# Exploring mutations in a minibinder for ATP synthase subunit epsilon

The surface this binder covers is mostly a set of hydrophobic β-strands, edged by polar loops, on the ATP synthase F1 subunit epsilon from Pumilibacter.

Target sequence: MGETEEKSFKLNIVTPEREFFSGEVQSLVVNTVSGEMGILYRTLPLVTVLQSGIMKIRRNGRWMEAANSDGFVSVLKDGVTVLTQSCEWPHEIDADIIDKEICELQERERKAKSAYEYKMAKAQLAAQFAKLKLKNKSD

Starting binder, 86 residues: MKFSIEDIEKAVENSKDAEEAAIDLARFILDAKKNGASPAKLRWLIAITSVLIEYLIAKENGEPPDIDLEEILEQFKKELEELEKE

Co-folded model of the target and the binder:
């Protein structure tokens, strides 16, 4: 044990398709619209918008990494909830599928007729690039 | 639990606390998932909630939002109509 007592908090990461993670953790690092954010046991209540990127979770002395897309995070006294459009562990990432999706999303970005459509396509592209980064790191 | 586009429009117009709105919507999304809401509807709910939070944070900071909220809500209305045809 280090000089500082490690406390845990409840973390629930949910996507439309599944409960991606549920458990007690010591740290959560996410990417937000305001930058990278570290969440610990004593983090004050807050809500903010997620950006696509590599999420880091510390549990039982071990760091785990997952690629998330857009969504939001709610930090409350009784727990932390992450709601994201997708979230994948390194072993779930298939680079061939990512290449196909990037091509489709790039066409959607070029064909966007509104700021909303452009923003959504850009966010989805960022999510695919985060998956590639995570997959390359895990090789 | 019930939600509507009009409820979201009212929350935005009143310039309410983004934290309170997000907490209520997060609970609604989790309850909807437990009650069997489709993944497509859950994606829609997460997207509109994220946009609302982003808009309210920008407004609290005195910054113009990146996107036109009226245009966004119209797009979300169209998407909801397509989802309900299923």
């Amino acid at each position: 044990m280090g000089e500082t007592e490690e406390k845990s908090f409840k973390l629930n990461i949910v996507t439309p398709e599944r409960e991606f993670f549920s458990g007690e953790v010591q740290s959560l690092v996410v990417n937000t619209v305001s930058g990278e954010m570290g969440i610990l046991y004593r983090t004050l209540p807050l809500v903010t918008v997620l950006q696509s990127g590599i999420m880091k979770i510390r549990r039982n002395g071990r760091w785990m990494e997952a690629a998330n897309s857009d969504g939001f995070v709610s930090v409350l006294k009784d727990g932390v909830t992450v709601l994201t459009q997708s979230c994948e562990w390194p072993h779930e990432i298939d680079a061939d599928i990512i290449d196909k999706e990037i091509c489709e999303l790039q066409e959607r970005e070029r064909k966007a007729k509104s700021a909303y459509e452009y923003k959504m396509a850009k966010a989805q592209l960022a999510a695919q690039f985060a998956k590639l980064k995570l997959k390359n790191k895990s090789d | 639990m019930k939600f509507s586009i009009e409820d979201i429009e009212k929350a935005v117009e009143n310039s309410k606390d983004a934290e309170e709105a997000a907490i209520d919507l997060a609970r609604f999304i989790l309850d909807a998932k437990k009650n069997g809401a489709s993944p497509a509807k859950l994606r829609w709910l997460i997207a509109i909630t994220s946009v609302l939070i982003e808009y309210l944070i920008a407004k609290e900071n005195g910054e113009p939002p990146d996107i036109d909220l009226e245009e966004i809500l119209e797009q979300f209305k169209k998407e909801l109509e397509e989802l309900e045809k299923e």

Binder helices 2 and 3 lie across target residues V14, V47, F72, L76 and L83 and reach the loop holding P16 and E17, while helix 4 touches the target's Y116. All structures and effects on binding described here come from computation, not measurement. Each variant is compared with the reference, the best design up to that point, which is initially the starting binder.

## 1. What does proline do at binder position 46?

I46P is predicted to be strongly deleterious. In helix 3, isoleucine packs against the target's P16, L83 and Q85, whereas proline only grazes D70, G71, F72 and Q85. The binder shifts, and helix 2 changes partners. Lost packing and proline's missing backbone hydrogen-bond donor probably both contribute.

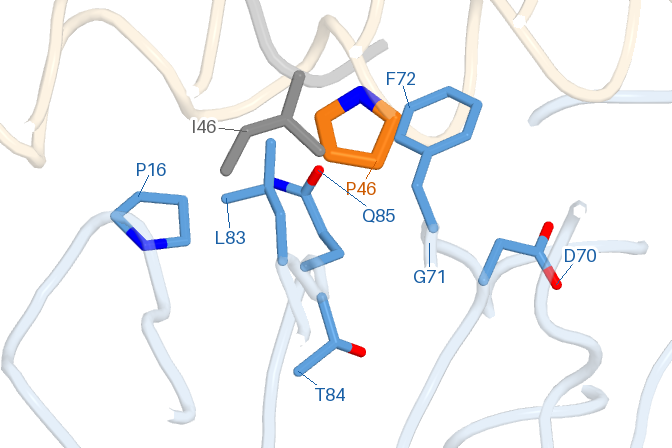
I46P near target P16, F72, L83 and Q85, with the old side chain gray, the new one orange and target residues blue. The close-ups each come from a single predicted structure, whose polar contacts are dashed; the text goes by what most predictions agree on, which may be fewer bonds.

## 2. How does lysine compare with proline at position 39?

P39K is predicted to be neutral. Both residues, early in helix 3, rest against the target's P16 and E17. The added positive charge forms no salt bridge with E17.

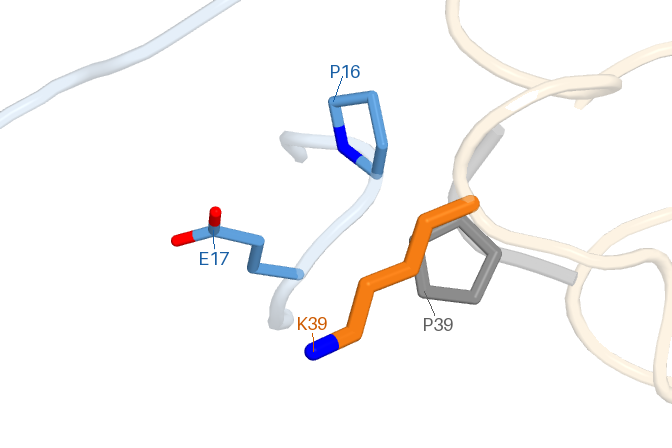
P39K beside target P16 and E17.

## 3. What happens when position 54 turns hydrophobic?

With E54I, computed binding holds steady. This helix 3 residue exchanges a salt bridge to target K119 for packing on target V49, and binder I46 gains contact with target F72. The gains may offset the loss, or the bridge may be worth little.

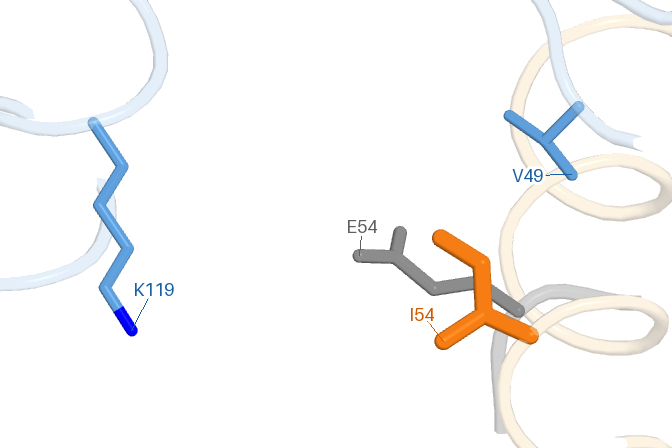
E54I with target V49 and K119.

## 4. Does the length of the acid at position 19 matter?

E19D has a neutral predicted effect. Glutamate in helix 2 lies against target V47, while the shorter aspartate meets L46 and hydrogen-bonds to the V47 backbone. That bond brings no evident advantage, perhaps because it replaces bonds to water.

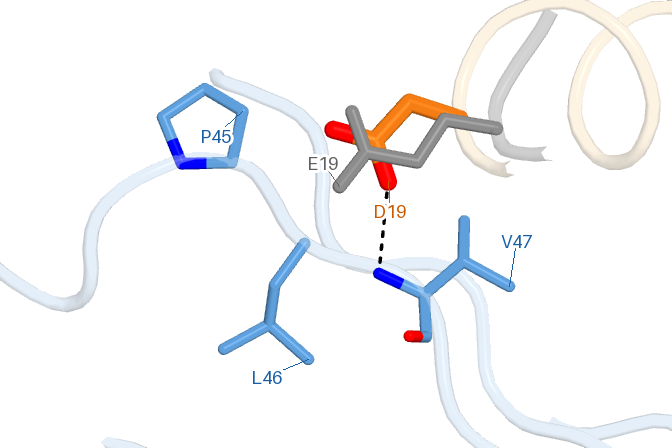
E19D alongside target P45, L46 and V47.

## 5. How does histidine fare at position 22?

A22H leaves computed binding about the same. Alanine in helix 2 touches target V47, but the larger ring reaches L76 instead. Binder A26 moves from target F72 to T81, so the helix seems to accommodate the bulk by trading contacts.

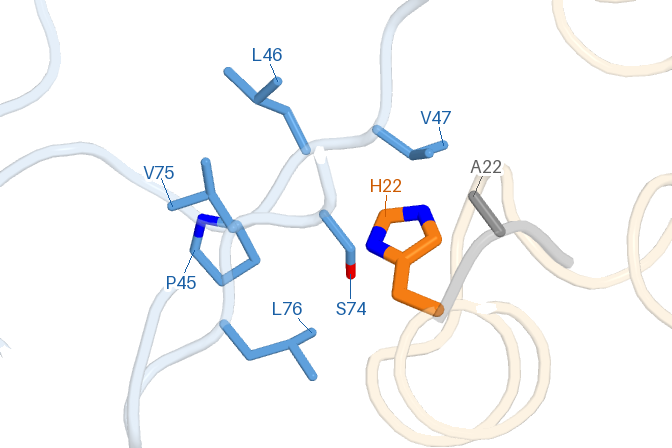
A22H near target V47 and L76, with the old binder superposed on the new pose.

## 6. What does an aromatic ring do at position 42?

L42F is predicted to be deleterious. Leucine in helix 3 contacts only target P16, and phenylalanine adds V14, T15 and L83. Binder E19 and L30 also gain contacts, but binder K33 loses target R18. The ring may crowd this corner, and more contact evidently need not mean a better fit.

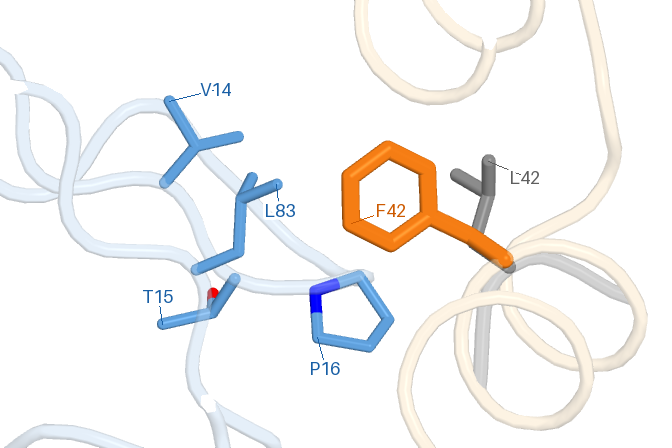
L42F among target V14, T15, P16 and L83.

## 7. What follows from a small polar residue at position 30?

Computed binding is essentially unchanged by L30T. Leucine in helix 2 packs against target V14, while threonine merely brushes T81 and L83. The leucine contact appears dispensable, possibly because binder K33 also covers V14.

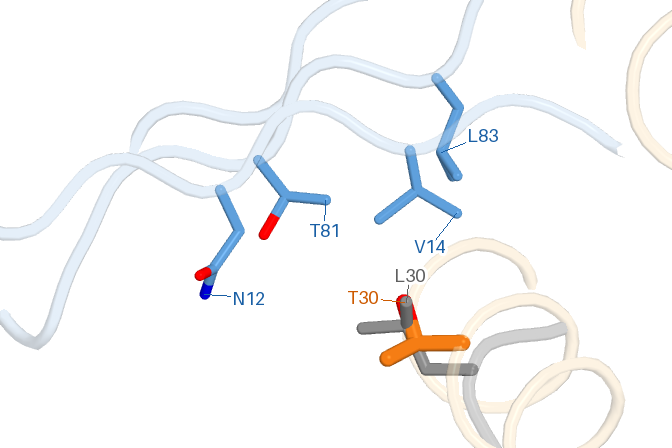
L30T with target N12, V14, T81 and L83.

## 8. How does a negative charge behave at position 39?

P39E is neutral in the prediction. Glutamate keeps the contacts with target P16 and E17, though it brings like charges together. Binder R43 gains a hydrogen bond to the target's Q85 backbone, which may compensate, or water may screen the repulsion.

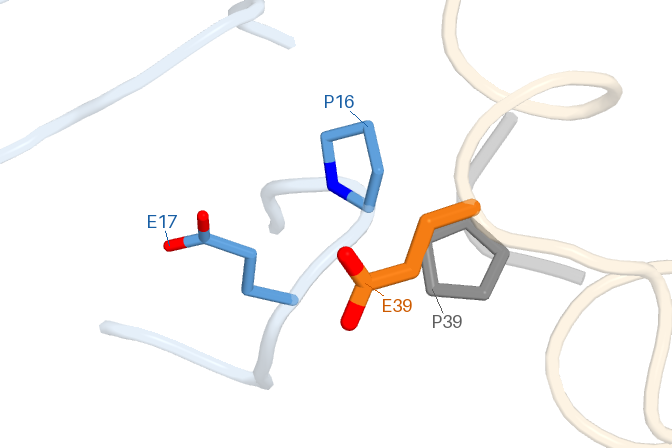
P39E next to target P16 and E17.

## 9. What about phenylalanine at position 39?

P39F makes no real difference to computed binding. The ring sits on target P16 and E17, and binder R43 loses its salt bridge to E17. With basic, acidic and aromatic residues all tolerated, position 39 looks like a permissive edge.

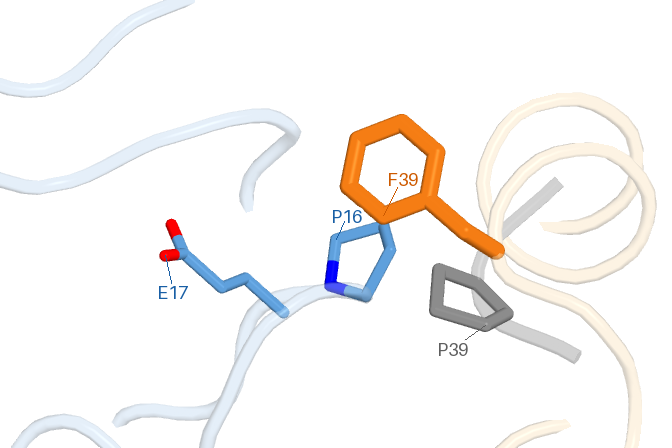
P39F with target P16 and E17.

## 10. What does lengthening the acid at position 66 do?

The predicted effect of D66E is neutral. Neither residue in this binder loop makes lasting contact with the target, and the charge is conserved.

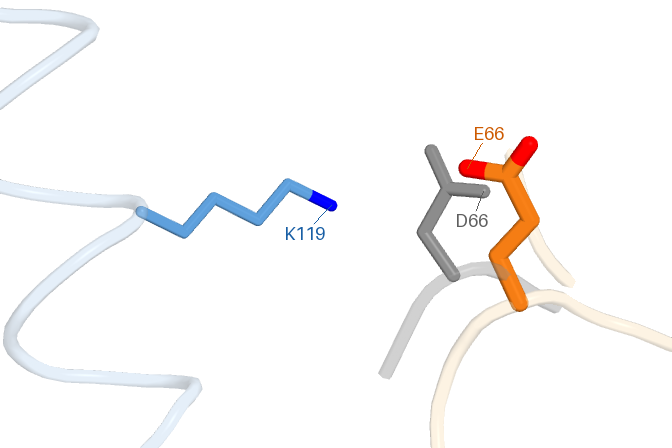
D66E shown with target K119.

## 11. How does leucine compare with serine at position 50?

Computed binding stays level with S50L. Serine in helix 3 hydrogen-bonds to the backbone of target G71. Leucine cannot, but it packs against V49, D70, G71 and F72, apparently an even exchange.

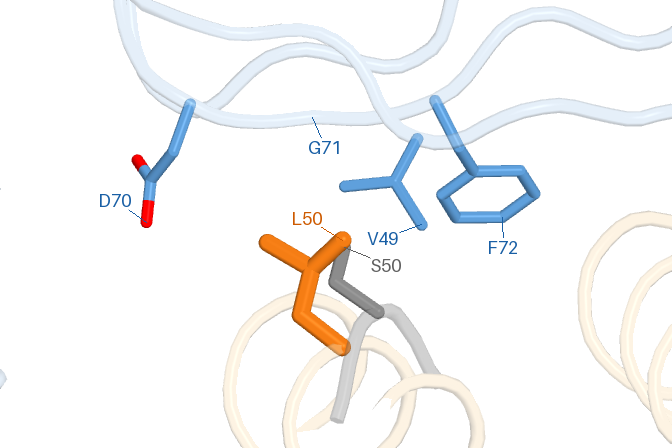
S50L against target V49, D70, G71 and F72.

## 12. What does an amide do at position 54?

E54Q is predicted to be neutral. Glutamine gives up the salt bridge to target K119 and only skims V49. Since neither this nor E54I carries a clear cost, the bridge probably contributes little.

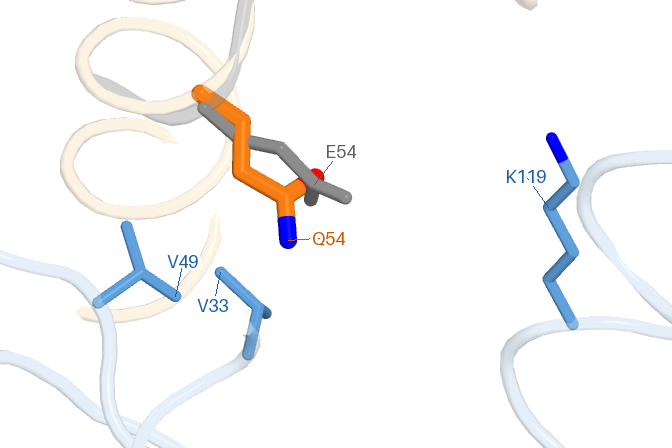
E54Q near target V33, V49 and K119.

## 13. What happens with tyrosine at position 53?

With I53Y, computed binding goes down sharply. Isoleucine in helix 3 nestles among target V47, T48, V49 and F72, whereas tyrosine meets V33 and V49. The binder moves, and helix 2 loses contacts with target V14, V47 and L76. The ring is probably too large for the original site.

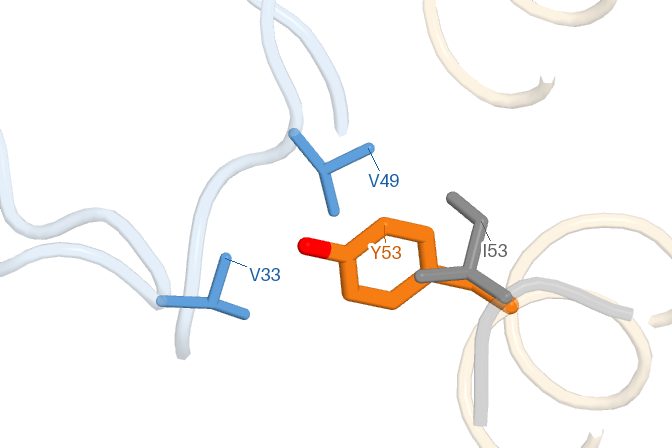
I53Y by target V33 and V49, with the old binder superposed on the new pose.

## 14. What happens with leucine at position 53?

I53L is predicted to be beneficial, and this variant becomes the reference. Of isoleucine's four target partners, leucine packs only against F72, so the contacts alone do not explain the gain. Leucine suits helices better than β-branched isoleucine and may sit more comfortably here, without tyrosine's bulk.

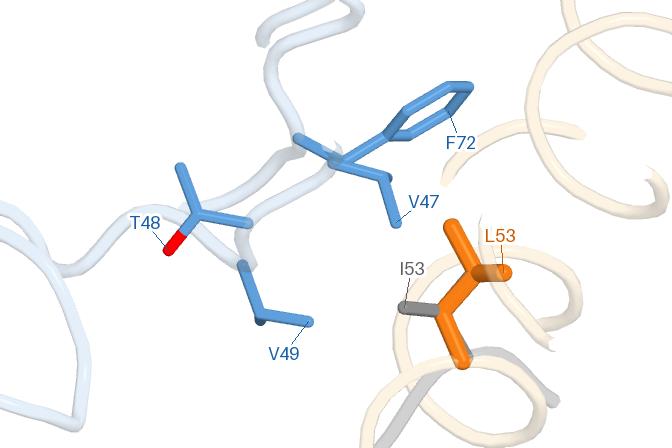
I53L with target V47, T48, V49 and F72.

## 15. What does shrinking position 23 do?

Computed binding goes up with I23A, and the new reference carries both I53L and I23A. Alanine in helix 2 still touches target L76. Binder A22 gains target F72, while binder E54 loses its bridge to K119. A small, helix-friendly residue may let helix 2 settle better onto the strands.

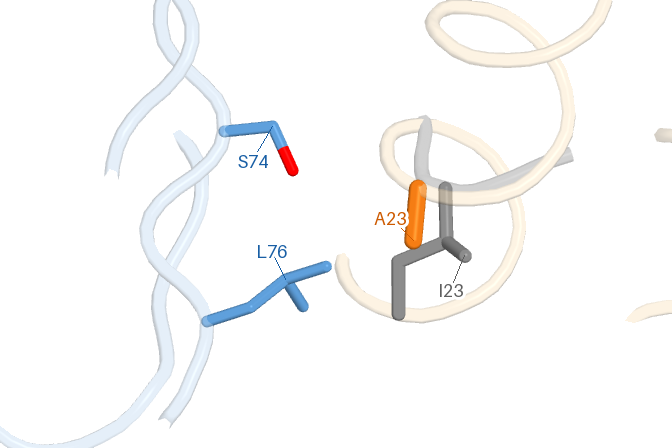
I23A beside target S74 and L76.

## 16. How does asparagine fare at position 47?

A47N comes out neutral for predicted binding. Alanine in helix 3 scarcely reaches target Q85, and asparagine forms a hydrogen bond with it. As with E19D, the new bond may only repay the cost of displacing water.

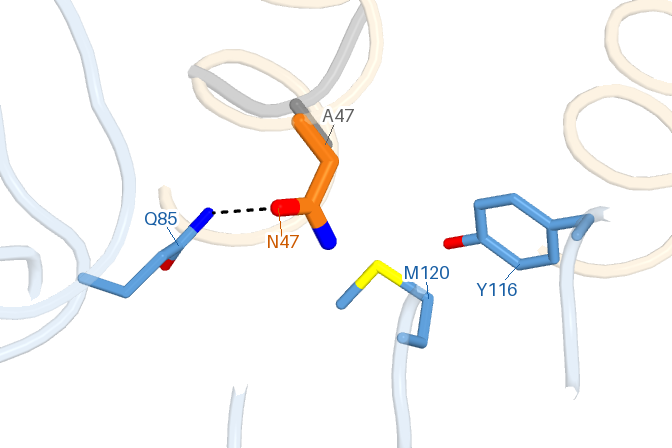
A47N near target Q85, Y116 and M120.

## 17. How does proline compare with alanine at position 23?

A23P makes computed binding go down. Proline still contacts target L76, but binder A22 loses F72, binder I57 loses V47, and binder E19 slides from target P45 to V47. Proline probably distorts helix 2, suggesting that small size helps only with a regular backbone.

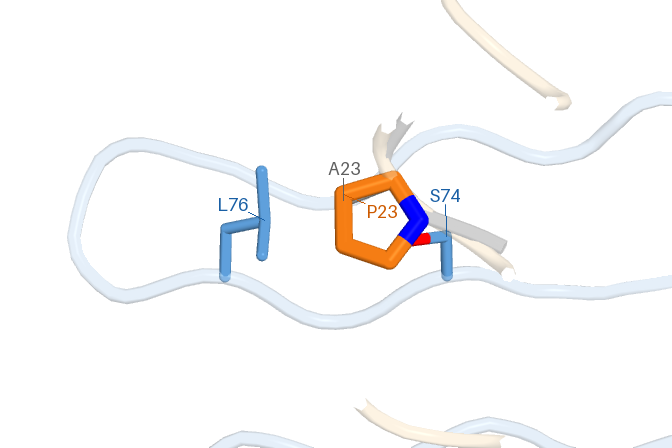
A23P beside target S74 and L76.

## 18. What does threonine do at position 19?

E19T is predicted to be neutral. In the current reference, glutamate rests on target P45 and L46, and threonine keeps both contacts. The negative charge appears unnecessary.

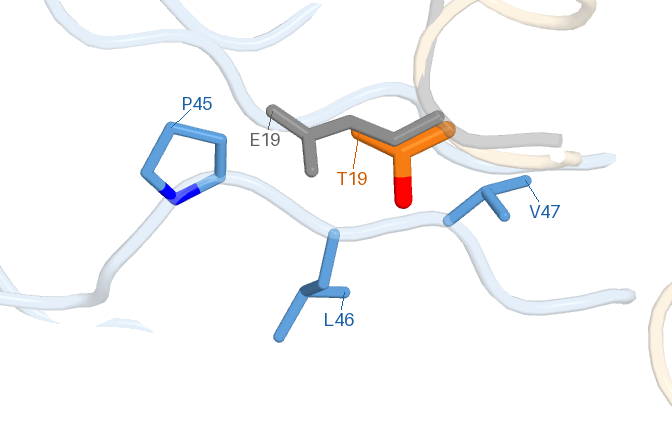
E19T alongside target P45, L46 and V47.

## What does this target want from a binder?

The best design carries I53L and I23A, and its computed binding is far better than the starting binder's, with a confidently predicted interface.

Final binder: MKFSIEDIEKAVENSKDAEEAAADLARFILDAKKNGASPAKLRWLIAITSVLLEYLIAKENGEPPDIDLEEILEQFKKELEELEKE

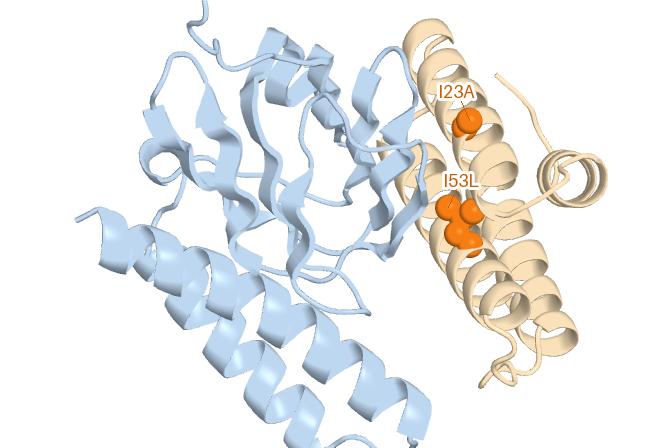
The final complex, with the target pale blue, the binder pale orange and the side chains that differ from the start as orange spheres.

The predictions favor compact hydrophobic side chains on two intact helices. Binder A22, A26, I29, T49 and L53 surround target F72, with A22, L53 and I57 covering V47. Position 53 does best with leucine and position 23, facing target L76, with alanine. Near target P16, aliphatic L42 and I46 are preferred to the replacements tried.

Binder K33 hydrogen-bonds to the backbone of target T15 and P16, and binder R43 pairs with target E17, though neither was mutated to test its importance. Positions 19, 22, 30, 39, 47, 50, 54 and 66 accept the substitutions tried, and extra hydrogen bonds or charges bring no predicted gain. The predictions argue against proline at helical positions 23 and 46, and against large aromatic rings at 42 and 53.